# Reading a minibinder interface on 8-oxo-dGTP diphosphatase

The target is an 8-oxo-dGTP diphosphatase from Planctomycetia, possibly one domain of the full protein. The site is mainly an arginine-bearing loop, plus a neighboring turn containing a tryptophan.

Target sequence: MPLGQSHNSHADSSRPPRRGVVGVIMEQGKLLVIRRSRLVRAPLKYCFPGGSIEPGETEQQAVLRELDEELALDVTVGKKLWHCTTSWGVDLAWWQVFRDPSQEPQIAPSEVDSYYWMTAAEMQVLRDLLPSNYEFLKLLAQQAITIDEAP

The starting binder is a helical, 93-residue minibinder: SIAEYVASLNRSQLKARYDELEAEYDALFDERMAALKPIKNQIEAVKRQGDSPDNKAEVARLKAISLDTSDAKIAKERPISATMDLIFAELNQ

Predicted structure:
């Protein structure tokens, strides 16, 4: 930080929460999962695609942008699936999204190392999945969250 | 074990330890980015000289150094983030 700027360094409740989105694509019983690149925080871990909401964006606009940036996917937004707050103070909005089946994902190597289509059961046994993603899968298994089939 | 250590802490101790580890993680992440930046700059400089076979070979060599550098730094970050994940799980039971 340059001189003359300070963080408002009260307890963690004094910082505004950061906001993020997660895009969930389910096709033929499989979920689209990425492995994070070496150039980001939590490198090489698995997660659903997503990212930060930029100033002035809606959650839907953010998830459209993130899927395009990370995977070159032009998605249609479905329903909101879930909302959680991570241990790092990020409010995450989870949205179901749909891709054109003819459009194959193309990774952005600065953000994404690789992508996979996995069942929820396969994802649950991954050792390097981001923590909030395990919670989402638990709720999905309990049917507390439901995912619609693609139209 | 780290799991036994984490399980022995009360909520206030878990939050404090998490904050300490987060600061340590952030410092290591910043070191990794700083170590990679000059390699990225060298790659771009070689690319600006053109796509001769010698230049392509030099880019490949620099990319290999970049990969080795990042993997070494990630190896130092991983135990810290793994402990943070265990604390997260304990706090959210």
């Amino acid at each position: 930080m340059p001189l003359g700027q300070s963080h408002n360094s009260h307890a963690d409740s004094s910082r505004p929460p950061r906001r993020g989105v997660v895009g969930v694509i389910m096709e033929q019983g499989k979920l689209l999962v990425i492995r994070r690149s070496r150039l980001v925080r939590a490198p090489l871990k698995y997660c659903f695609p997503g990212g930060s909401i930029e100033p002035g964006e809606t959650e839907q606009q953010a998830v459209l942008r993130e899927l395009d940036e990370e995977l070159a996917l032009d998605v249609t937004v479905g329903k909101k699936l879930w909302h959680c707050t991570t241990s790092w103070g990020v409010d995450l909005a989870w949205w179901q999204v749909f891709r054109d089946p003819s459009q194959e994902p193309q990774i952005a190597p600065s953000e994404v190392d690789s992508y996979y289509w996995m069942t929820a059961a396969e994802m649950q046994v991954l050792r390097d999945l981001l923590p909030s993603n395990y919670e989402f899968l638990k709720l999905l298994a309990q049917q507390a969250i439901t995912i619609d089939e693609a139209p | 074990s780290i799991a036994e250590y984490v399980a022995s802490l009360n909520r206030s101790q878990l939050k404090a330890r998490y904050d300490e580890l987060e600061a340590e993680y952030d410092a290591l992440f910043d070191e990794r980015m700083a170590a990679l930046k000059p390699i990225k700059n060298q790659i771009e400089a070689v690319k600006r000289q053109g796509d001769s076979p010698d230049n392509k070979a030099e880019v490949a060599r620099l990319k290999a150094i970049s990969l080795d550098t990042s993997d070494a730094k990630i190896a130092k970050e991983r135990p810290i983030s793994a402990t943070m994940d265990l604390i997260f799980a304990e706090l959210n039971q």

All structures are modeled and all binding outcomes are predicted, not measured. Each design mutates the baseline, meaning the best binder so far. Binder positions 18–40 lie in helix 2, and 63–88 in helix 3.

## The target's arginines and their surroundings

First comes E22D/D26N/S70D. E22 has no steady contact, D26 forms a salt bridge with target R41, and S70 rests against target R38. Think of this as a large predicted downgrade. D70 gains a salt bridge to R38, but N26 only hydrogen-bonds to R41, the pose shifts, and binder L67 leaves R38. The lost charge pair at 26 may outweigh the new one.

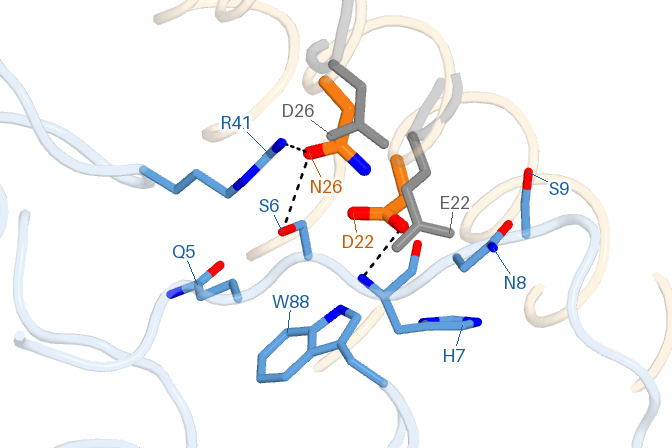
D26N and E22D near target R41, N8 and S9, with old side chains gray, new ones orange and target residues blue. Only one of the repeated predictions is pictured each time, with dashes for its possible hydrogen bonds; the text follows the consensus of the predictions, so the two can differ.

In L67D/D85E/F88H, the original L67 lies against target R38, D85 touches target K45 and P131, and F88 covers target T86 and S87. This variant is predicted to bind more strongly and becomes the baseline. D67 adds a salt bridge to R38, E85 keeps both partners, and H88 sits against S87. Giving arginine an acidic neighbor is a plausible explanation, though the mutations aren't tested separately.

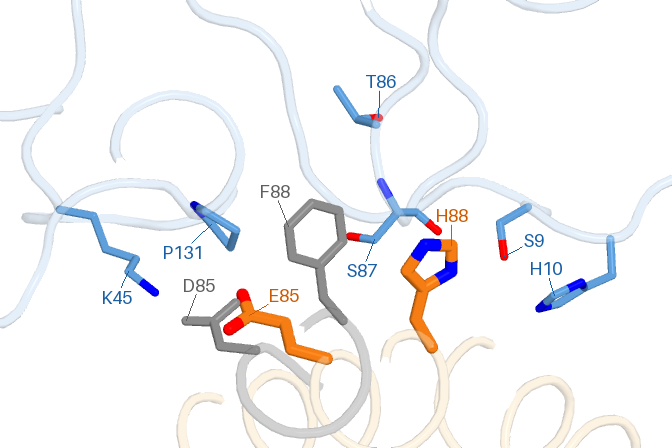
F88H and D85E beside target K45, T86, S87 and P131.

D26A/R32L/L36I replaces the partner of target R41, an arginine that hydrogen-bonds to the backbone of target R38 and V40, and a leucine that grazes the same loop. Predicted binding seems far weaker than the baseline's, with no reliable pose. Alanine and leucine cannot make those polar interactions, which probably help position the loop.

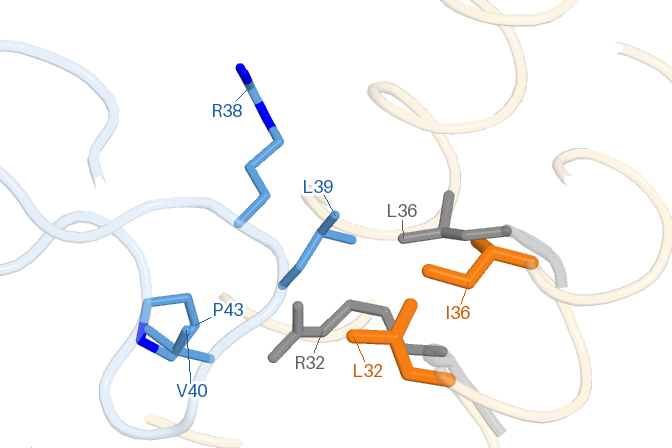
R32L and L36I near target R38, L39, V40 and P43.

S70M/I74V/R78I changes helix 3, where S70 meets target R38, I74 meets target P43, and R78 bonds to the P43 backbone and target D128. Expect a major downgrade. M70 reaches P43 and target L44, V74 hardly reaches P43, and I78 has no steady partner. The pose moves and binder D71 loses its R38 salt bridge, suggesting that methionine crowds the loop.

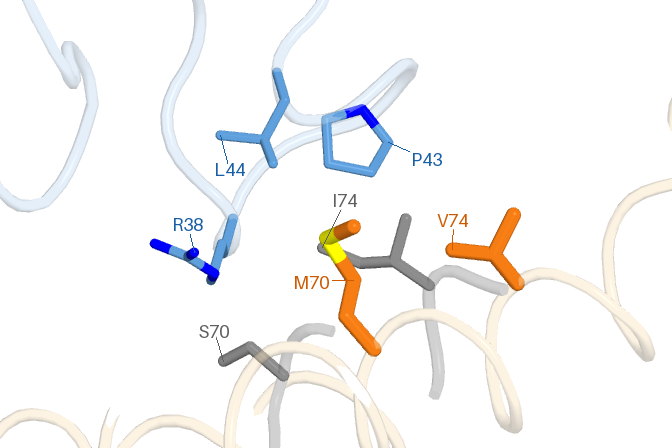
S70M and I74V beside target R38, P43 and L44.

## Around target W88 and the arginine loop

Next is E77D/S81L/M84H. E77 brushes target P43, while S81 and M84 both contact target W88. The model makes this a much weaker binder and finds no convincing pose. A bulkier residue at 81 or a polar ring at 84 might fit poorly against tryptophan, but that is a guess.

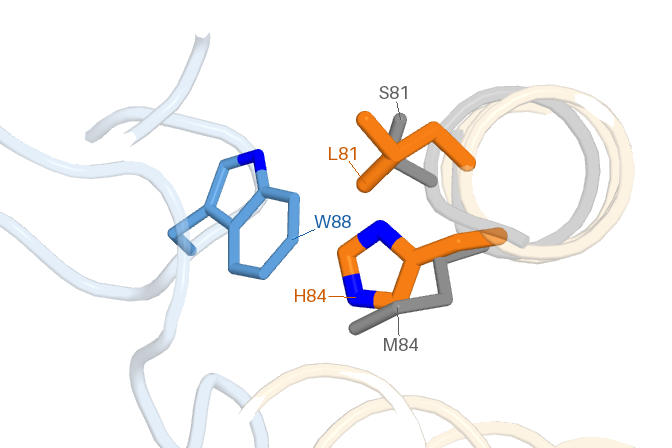
S81L and M84H beside target W88, laid onto the baseline pose.

E22S/Y25F/E77Q alters E22, now touching target H7 and N8; Y25, hydrogen-bonded to the backbone of target A42; and E77, at the edge of target P43. Computed binding falls far below the baseline, and the placement is uncertain. Phenylalanine lacks the hydroxyl needed for the A42 bond, making it one suspect.

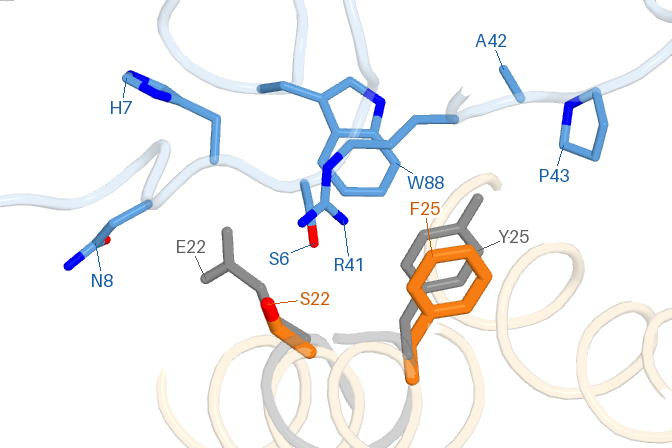
Y25F and E22S near target H7, N8 and A42, laid onto the baseline pose.

Y25F/F29Y/D67E touches that same bond, F29's packing on target V40 and R41, and D67's salt bridge to target R38. This counts as a steep predicted downgrade, again without a dependable pose. Conservative as they look, these swaps remove a hydroxyl, add another at a packing contact, and lengthen an acid. Any could disturb a close fit.

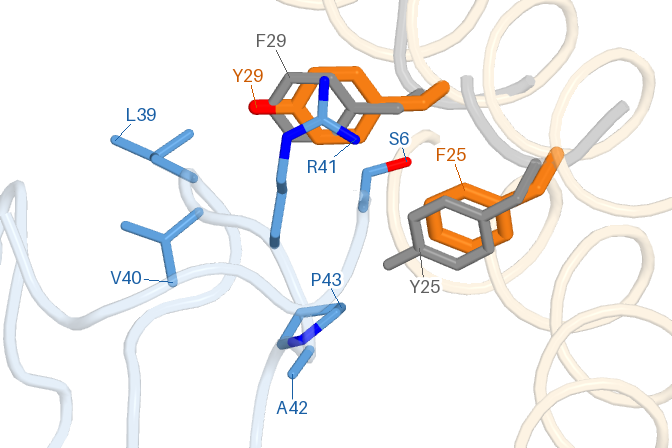
Y25F and F29Y near target V40, R41 and A42, laid onto the baseline pose.

D67S/E77A removes the acid paired with target R38 and the one brushing target P43. The variant is expected to bind far less well, and no pose is trustworthy. Since E77 makes so little contact, the missing charge at 67 is the likelier cause.

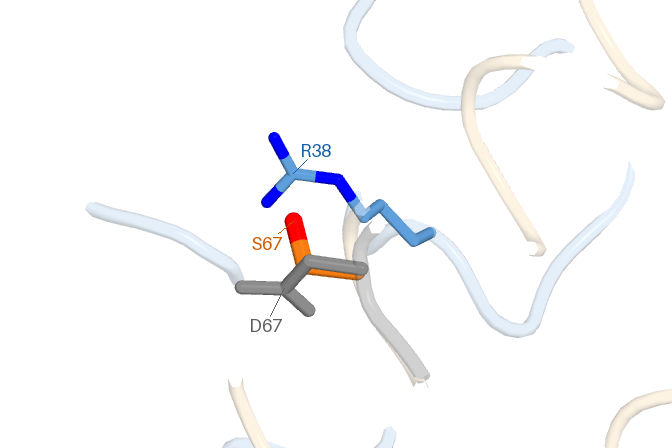
D67S beside target R38, laid onto the baseline pose.

## The loop from target R38 to L44

In A27R/K40L/S70A, neither A27 nor K40 starts with a steady contact, and S70 lies against target R38. Predicted binding comes out higher, so all three mutations carry forward. L40 now packs against target L39, A70 still touches R38, and R27 has no steady partner. The leucine pairing may help by burying hydrophobic surface, while alanine stays compact and suits a helix.

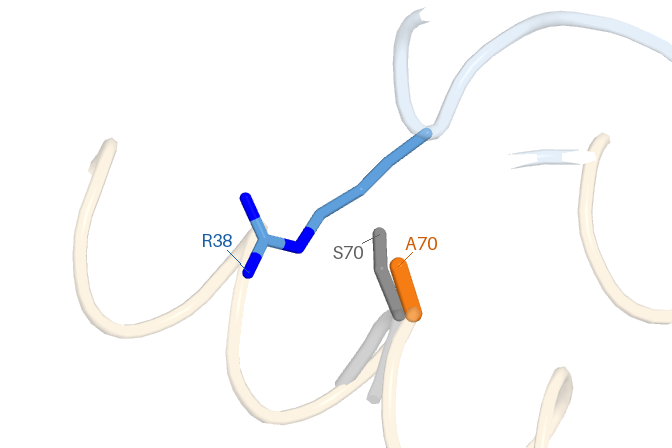
S70A beside target R38.

F29L/E77R/M84F changes the ring lying on target V40 and R41, the acid near target P43, and the methionine on target W88. Treat it as a severe predicted downgrade, with no credible pose. Leucine offers less flat surface than phenylalanine, and an extra positive charge may be unwelcome near this basic loop.

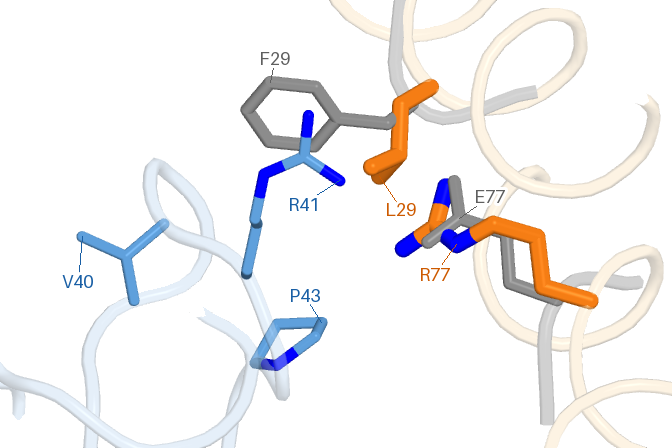
F29L and E77R near target V40, R41 and P43, laid onto the baseline pose.

A70L/R78Q replaces the alanine against target R38 and the arginine bonded to target P43 and D128. The result is a weaker binder in the model. L70 touches P43 and target L44 instead, and Q78 has no steady contact. The pose shifts, breaking the bonds from binder D71 to R38 and binder Y25 to target A42. As with methionine, bulk at 70 seems to displace the loop.

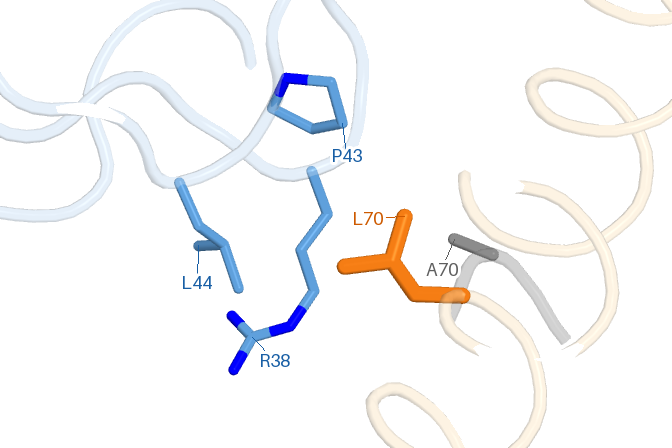
A70L beside target R38, P43 and L44.

With D26M/L40H/A70F, the outgoing residues contact target R41, L39 and R38, respectively. Modeled binding looks much lower than the baseline's. M26 trades its salt bridge for contact with target H7, H40 extends to target P109 and S110, and F70 adds target P43 and L44. Binder D71 and Y25 lose their bonds again, so the extra packing apparently cannot repay the lost polar interactions.

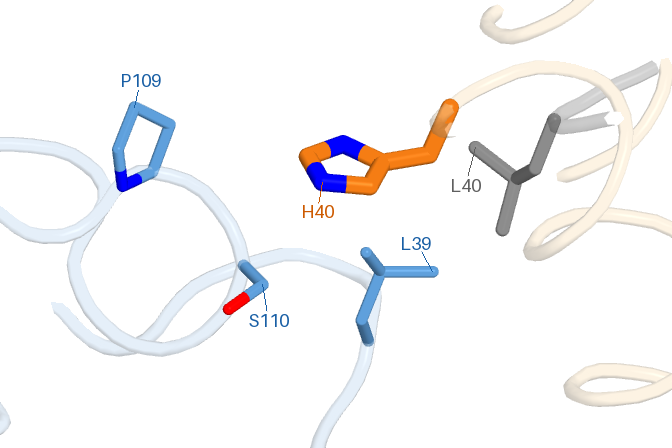
L40H beside target L39, P109 and S110.

## Target L39 and the S87–W88 turn

M33E/R78A/M84V changes M33 on target L39, R78 on target P43 and D128, and M84 on target W88. Call this one roughly neutral for predicted binding; the baseline stays. E33 only skims L39 and A78 loses its partners, but V84 keeps W88. Binder L36 picks up L39 and binder E22 picks up W88, perhaps compensating. R78 thus looks dispensable, which points further toward position 70 in the earlier designs that changed both.

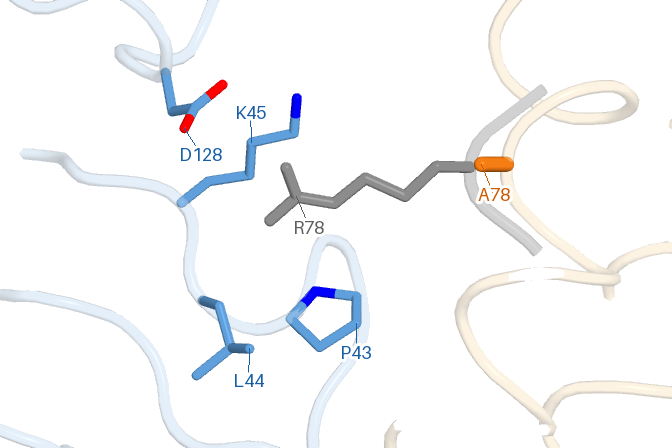
R78A near target P43, L44, K45 and D128.

M33Q/D67S/M84G starts from contacts with target L39, R38 and W88, respectively. It is predicted to be a weaker binder. Q33 hydrogen-bonds to the L39 backbone, but S67 cannot form a salt bridge, G84 leaves W88, and the pose shifts. Those losses probably matter, and glycine may also loosen the helix. A pose does survive here, so D67S does not always abolish it.

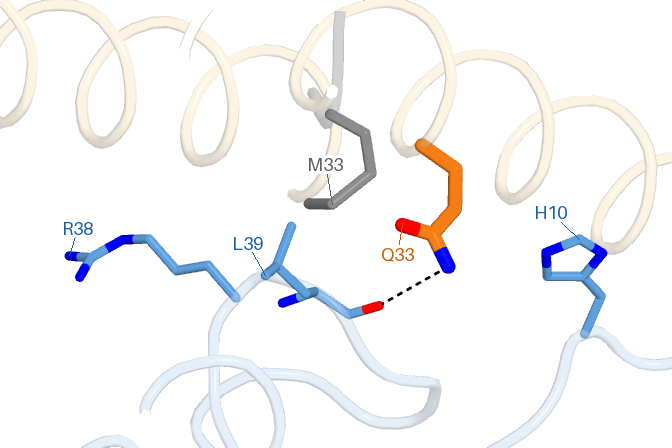
M33Q near target H10, R38 and L39.

In Y18K/S81D, Y18 hydrogen-bonds to the backbone of target S87 and S81 touches target W88. Computed binding rises, making this the baseline. K18 keeps the hydrogen bond, while D81 only grazes W88 and target K45. Binder E22 gains contact with W88, and binder R78 sits near the like-charged K45. D81 might offset that repulsion, but the contacts don't clearly explain the gain.

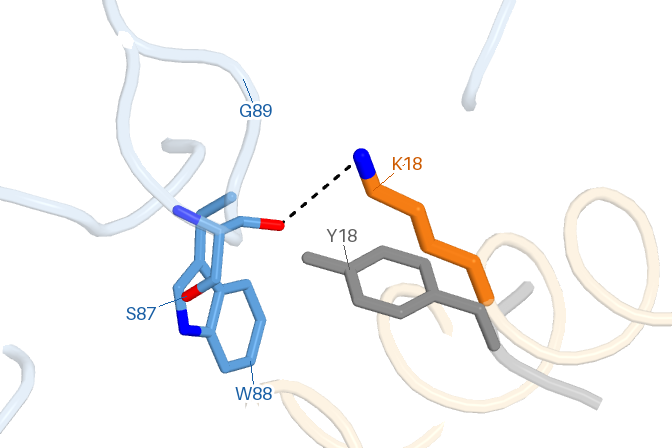
Y18K beside target S87, W88 and G89.

A23V/A70R/E85D changes A23, which has no steady contact; A70, against target R38; and E85, which meets target S87 and P131. The prediction is a large downgrade. V23 remains unengaged, and D85 keeps S87 but loses P131. R70 puts positive charge beside R38, and binder D71 loses its salt bridge there. Crowding and repulsion are the likely problems.

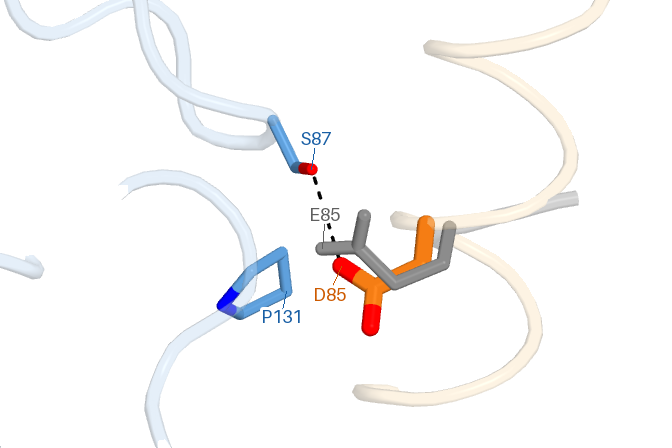
E85D beside target S87 and P131.

## The assembled interface

The best design carries Y18K/A27R/K40L/L67D/S70A/S81D/D85E/F88H. It is predicted to bind far better than the start, with a confidently modeled interface.

Final sequence: SIAEYVASLNRSQLKARKDELEAEYDRLFDERMAALKPILNQIEAVKRQGDSPDNKAEVARLKAISDDTADAKIAKERPIDATMELIHAELNQ

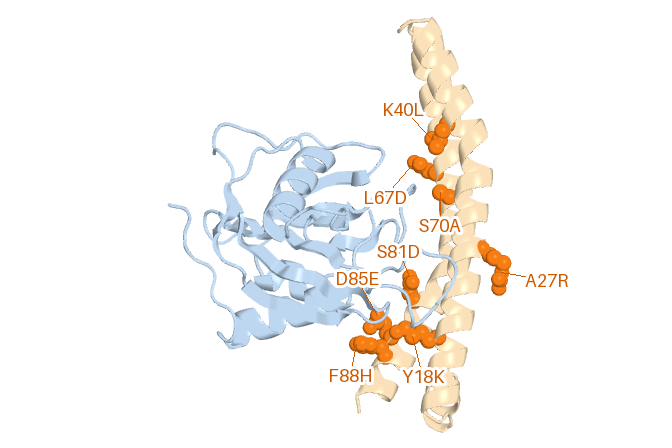
The final complex, with the target pale blue, the binder pale orange and side chains that differ from the start as orange spheres.

Because mutations always come in groups, each position's role is an inference. The predictions favor acids facing the target's arginines: binder D67 and D71 for R38, and D26 for R41. They also favor keeping binder Y25 and R32 to hydrogen-bond with the loop backbone, and F29 to cover target V40 and R41.

Hydrophobic packing supports this, with binder M33 and L40 on target L39, I74 on target P43 and L44, and I80 and a methionine or valine at 84 on target W88. Polar K18, E85 and H88 on the binder meet target S87, while binder R78 appears optional.

Binder position 70 does best with alanine or serine, as every larger residue tried accompanies weaker predicted binding. Avoid bulk or charge there, and avoid giving up the acids at 26 and 67 or the hydroxyl at 25.